Student: A tryptophan sits on a strand of our target, a tomato TF-B3 domain-containing protein, and a nanobody is modelled against it.

The target: GRRKAITCKVRNVHDKYGADIFRSGRATQPKNPYFVAKMRAKMRNQLYVPIDVVRDYKLELPPTMIIRDSVGREFETKVNKWSNGTTWLVGGWRNLCRWNLVEKDDRCICEFVRGKCGRVLYLQIQVLYEGSNSHRNNK

The starting binder: QVQLAESGGGLVQPGGSLRLSCSASGGTDGLIAMGWYRQAPGKQRELVASIFLETGGRTNYADSVKGRFTISRDNVEKRVYLEMNNLKPEDTAVYYCNALTEDDQYWGQGTQVTVSS

That tryptophan is the target's W88, numbering each chain sequentially rather than by an antibody scheme. How are edits judged?

Tutor: Every structure and effect on binding here comes from computation, not experiment. Each trial edits the best binder so far, the reference, and is compared with it.

Student: The first trial pairs I32M in CDR1 with E54Y in CDR2. I32 rests on target Y48 and W88, while E54 lies near the like-charged target D52. Which direction does affinity move?

Tutor: Sharply downward, in the prediction. No reliable pose emerges, so neither edit can be singled out.

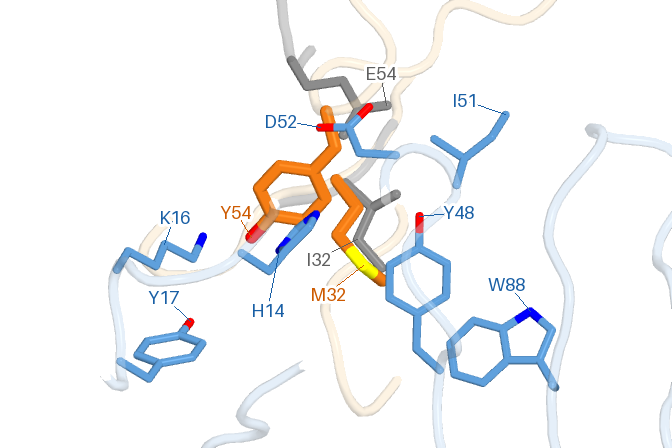
I32M and E54Y are overlaid on the reference pose, old side chains gray and new orange, with target residues including Y48, D52 and W88 in blue. Dashes in these pictures mark polar contacts in a single prediction; a bond that most other predictions lack is treated as absent in the text.

Student: Next come F52H and T55S in CDR2. F52 contacts target I51 and T86; T55 has no steady partner. Does binding get worse or better?

Tutor: Most likely neither, as modelled, so the reference stays. H52 keeps target I51 and hydrogen-bonds to the target's N84 backbone, perhaps offsetting lost packing. S55 only grazes the target, and binder E102 loses its salt bridge to target K16.

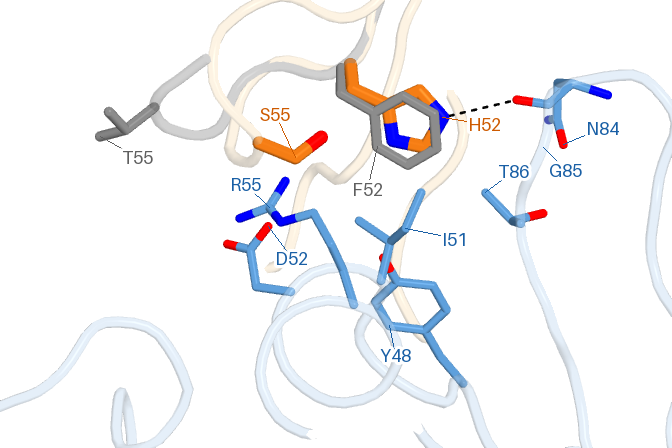
F52H and T55S appear with target I51, D52, R55 and N84.

Student: Is I32Y with D103N harmful or helpful? I32 meets the two target aromatics, and D103, in CDR3, lies against target R40 and salt-bridges target R44.

Tutor: Very harmful, by prediction, with no dependable pose. Crowding at 32 or the lost charge at 103 could be responsible.

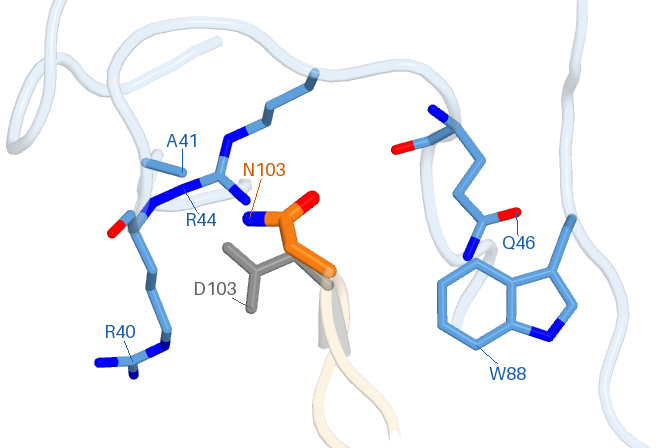
D103N is overlaid on the reference pose near target R40 and R44.

Student: What do F52V and E54I do to affinity? They replace the ring on target I51 and T86 and the acid near target D52.

Tutor: They reduce predicted affinity and leave the pose uncertain. Losing the ring may outweigh any relief of charge repulsion.

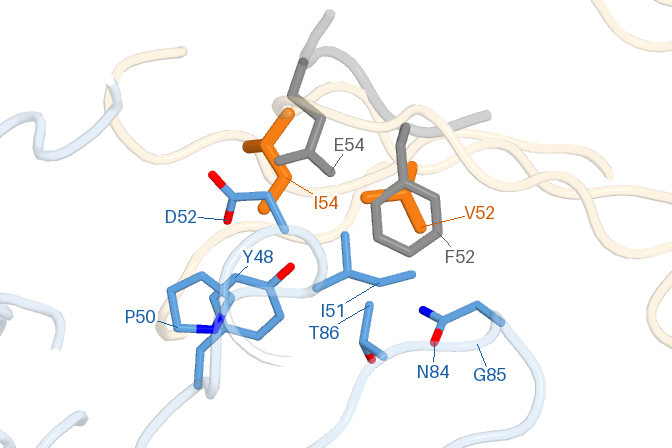
F52V and E54I appear with target I51, D52 and T86.

Student: Do D29F in CDR1 and S50R in CDR2 push affinity up or down? D29 just brushes target Y17 and R40, as S50 does target N84.

Tutor: Far down, computationally. Without a trustworthy pose, contacts cannot explain it, though either larger side chain might fit poorly.

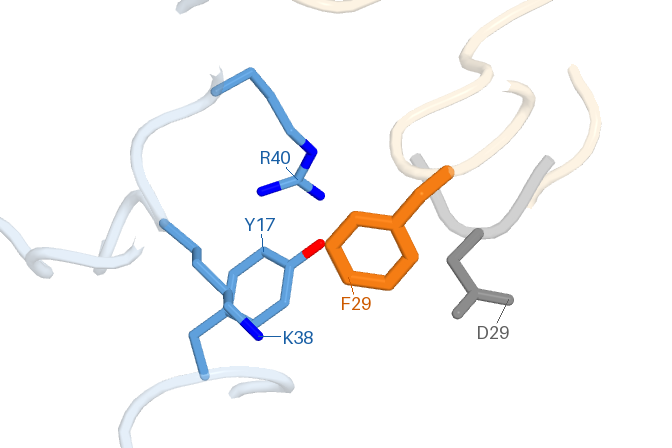
D29F appears with target Y17, K38 and R40.

Student: Which way does affinity move with F52Y alone, at the contact with target I51 and T86?

Tutor: Downward, as predicted, and the binder finds no convincing placement. Tyrosine adds only a hydroxyl, so this spot may lack room or a partner for it.

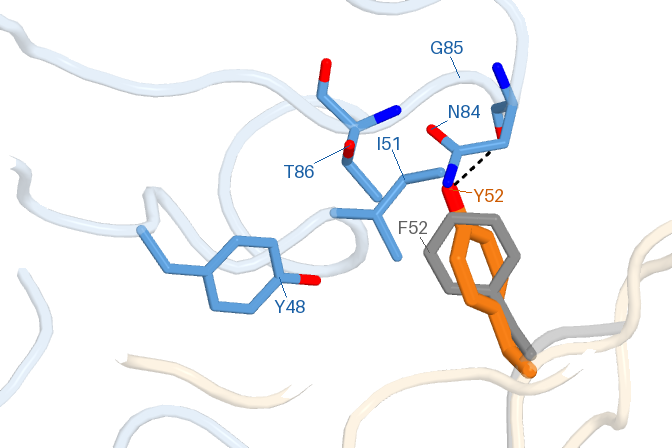
F52Y appears with target Y48, I51 and T86.

Student: Does binding get worse or better with I32K, replacing the isoleucine on target Y48 and W88?

Tutor: Much worse, the prediction says, with no settled pose. Those rings probably prefer a compact, branched hydrophobe, which would also fit the methionine and tyrosine trials.

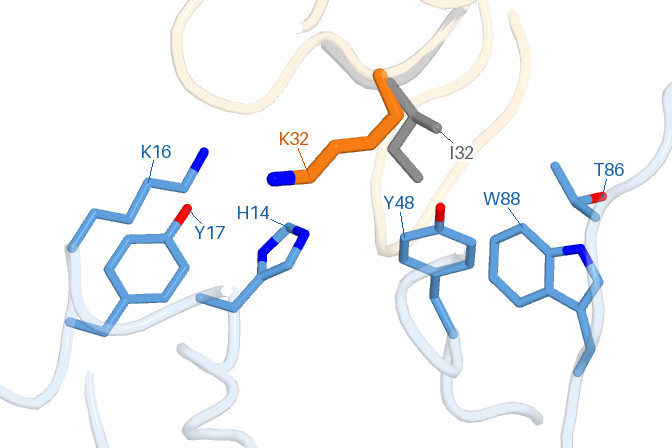
I32K is overlaid on the reference pose near target Y48 and W88.

Student: Are E54D and R58Y, both in CDR2, harmful or helpful? E54 is near target D52, and R58 leans on target I51.

Tutor: Very helpful, as computed, and this becomes the reference. D54 touches target V13 but remains near target D52. Y58 lies against I51 and R55 on a target helix. Binder S50 and N60 gain contacts with target N84, while binder E102 and Q105 lose target K16 and W82, respectively. Replacing a positive charge with a ring beside the target's arginine plausibly helps, but the edits aren't separated.

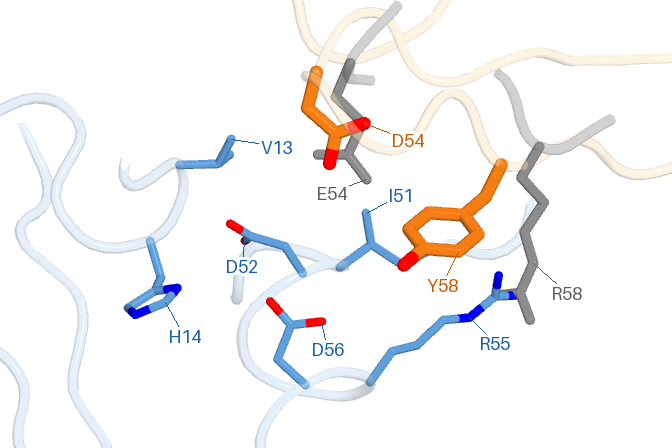
E54D and R58Y appear with target V13, I51, D52 and R55.

Student: In this reference, binder D29 salt-bridges target K38 and R40. What does D29L do to affinity?

Tutor: It leaves predicted affinity about the same and isn't kept. L29 merely skims target R40, so those bridges may contribute little, as is common for exposed ion pairs.

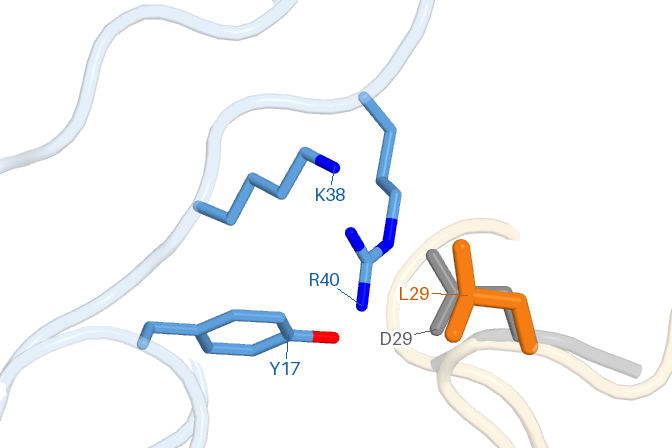
D29L appears with target Y17, K38 and R40.

Student: Does D104E in CDR3 push affinity up or down? D104 has no consistent target contact.

Tutor: Neither direction, it seems from the modelling, so D104 stays. Glutamate keeps the charge and finds no steady partner either.

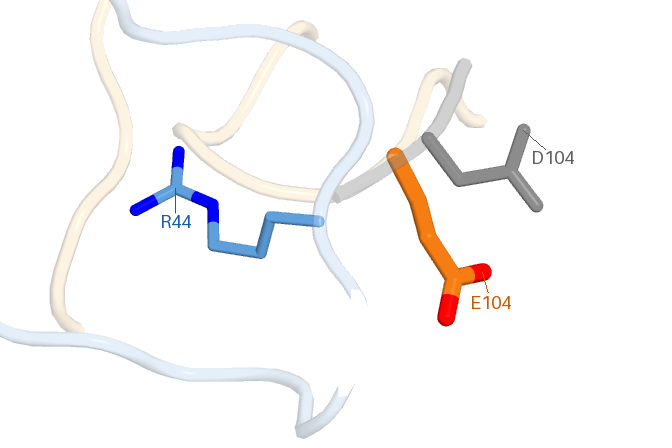
D104E appears with target R44.

Student: Binder F52 now covers target I51, G85 and T86. Where does affinity go with F52L?

Tutor: Downward, by prediction. L52 retains only target I51, while binder D29 loses its bridge to target R40 and binder N60 its hydrogen bond to target N84. Leucine seems too small to span the patch.

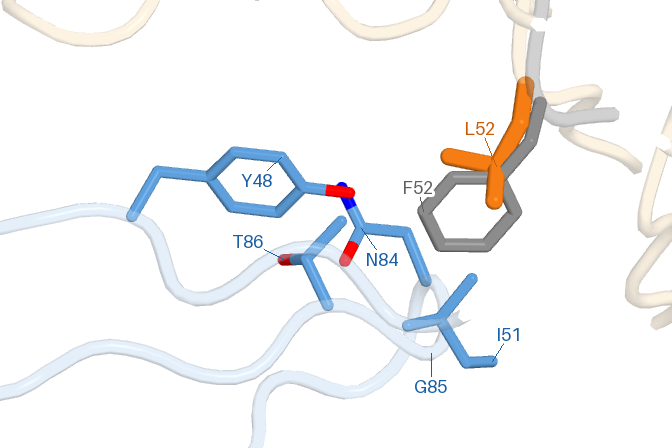
F52L appears with target I51, G85 and T86.

Student: In CDR3, L100 sits on target T86 and W88. Is binding worse or better with L100V?

Tutor: Better, as modelled, and the edit is carried forward. V100 contacts target W82 and W88, and binder E102 gains a hydrogen bond to target Y17. The shorter, branched side chain may nestle more neatly against the tryptophans.

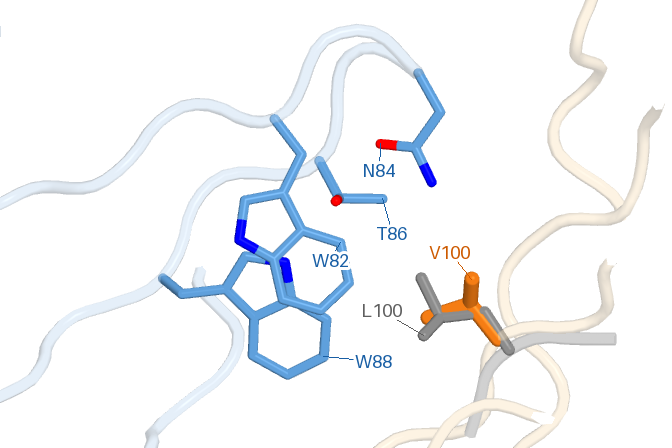
L100V appears with target W82, T86 and W88.

Student: Are E102V and D103E in CDR3 harmful or helpful? E102 hydrogen-bonds to target Y17 and salt-bridges target R40; D103 rests against target R40 and K42.

Tutor: Helpful, in the prediction, giving a new reference. V102 meets the hydrophobic target M43. E103 bridges to target R40 and hydrogen-bonds to the backbone of target A41 and K42. Its extra reach may let it hold that loop, though either edit could drive the gain.

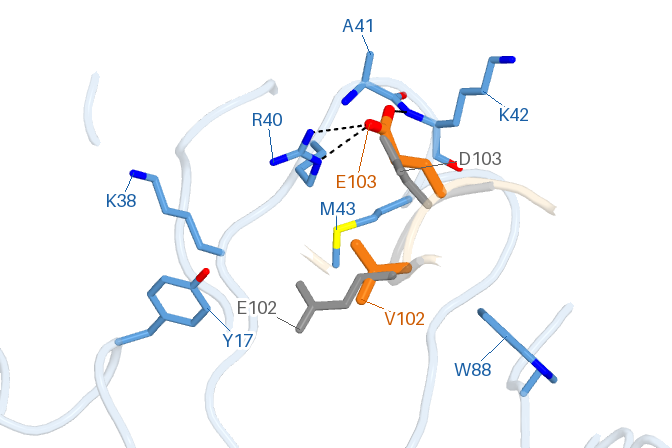
E102V and D103E appear with target R40, A41, K42 and M43.

Student: What do F52H and V102E do to affinity? F52 now touches target Y48, I51, G85 and T86, and V102 touches target M43.

Tutor: They greatly reduce computed affinity. H52 keeps only target I51. E102 bridges to target R40, but binder E103 loses its backbone bonds and binder D104 a bridge to target K42. Since histidine is tolerated in the earlier pairing, I suspect the neighbouring acids compete, but H52 may also cost more here.

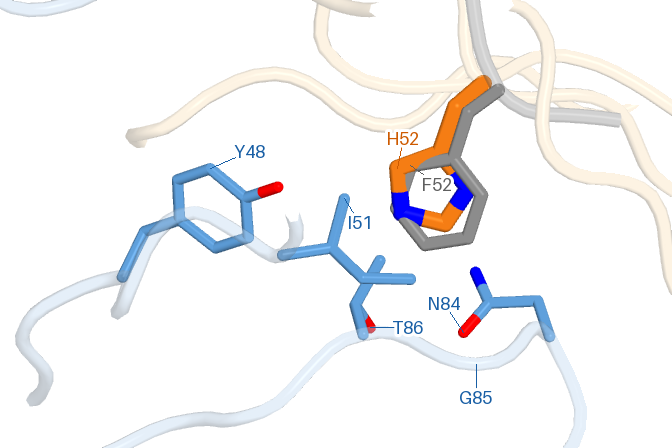
F52H appears with target Y48, I51, G85 and T86.

Student: Do N98L and D104Q in CDR3 push affinity up or down? N98 grazes target N84, and D104 has that bridge to target K42.

Tutor: Neither, as predicted, so the reference stands. L98 still grazes target N84, and Q104 hydrogen-bonds to target K42. Binder Y37 gains hydrogen bonds to target S83 and N84, while binder V100 loses target W82. These shifts may cancel.

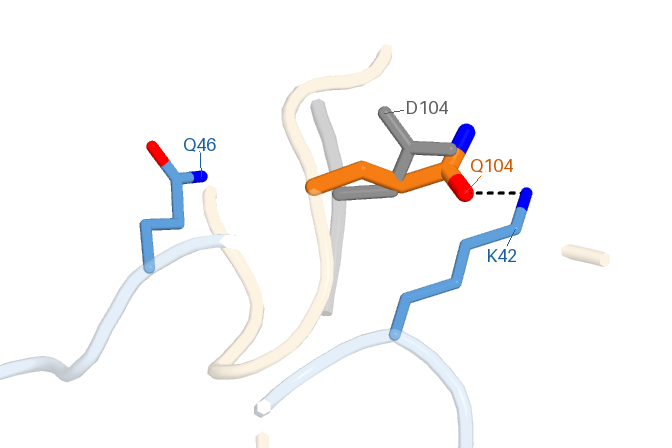
D104Q appears with target K42 and Q46.

Student: Which design is best overall?

Tutor: The one carrying E54D, R58Y, L100V, E102V and D103E. It is predicted to bind far better than the start, with a confidently modelled interface.

Its sequence: QVQLAESGGGLVQPGGSLRLSCSASGGTDGLIAMGWYRQAPGKQRELVASIFLDTGGYTNYADSVKGRFTISRDNVEKRVYLEMNNLKPEDTAVYYCNAVTVEDQYWGQGTQVTVSS

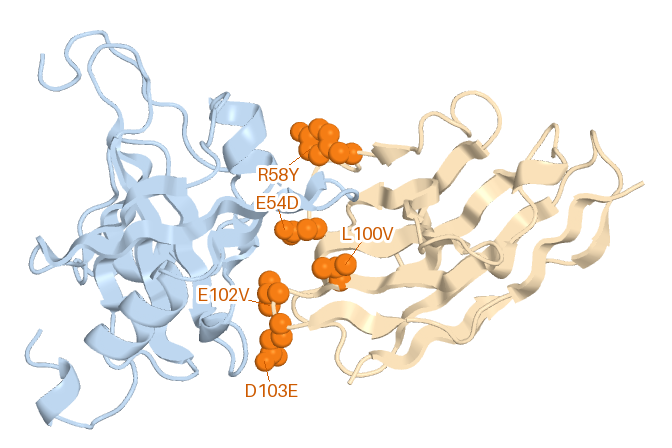
The final complex shows the target in pale blue and the binder in pale orange, with changed side chains as orange spheres.

Student: So what does this target want from a binder?

Tutor: The predictions favor closely fitted hydrophobic side chains: I32 on target Y48 and W88, F52 across target Y48, I51, G85 and T86, and V100 against target W82 and W88. Around them, they favor Y58 on the target helix together with D54, and V102 on target M43 together with the longer acid E103 at the basic loop, each supported only as a pair. Binder S50 and N60 supply hydrogen bonds to the target's N84 backbone.

They disfavor lysine at binder position 32 and leucine or tyrosine at 52. Less certainly, they argue against other long or bulky residues at 32, and a second glutamate beside E103. Positions 29 and 104 appear more forgiving, despite their salt bridges.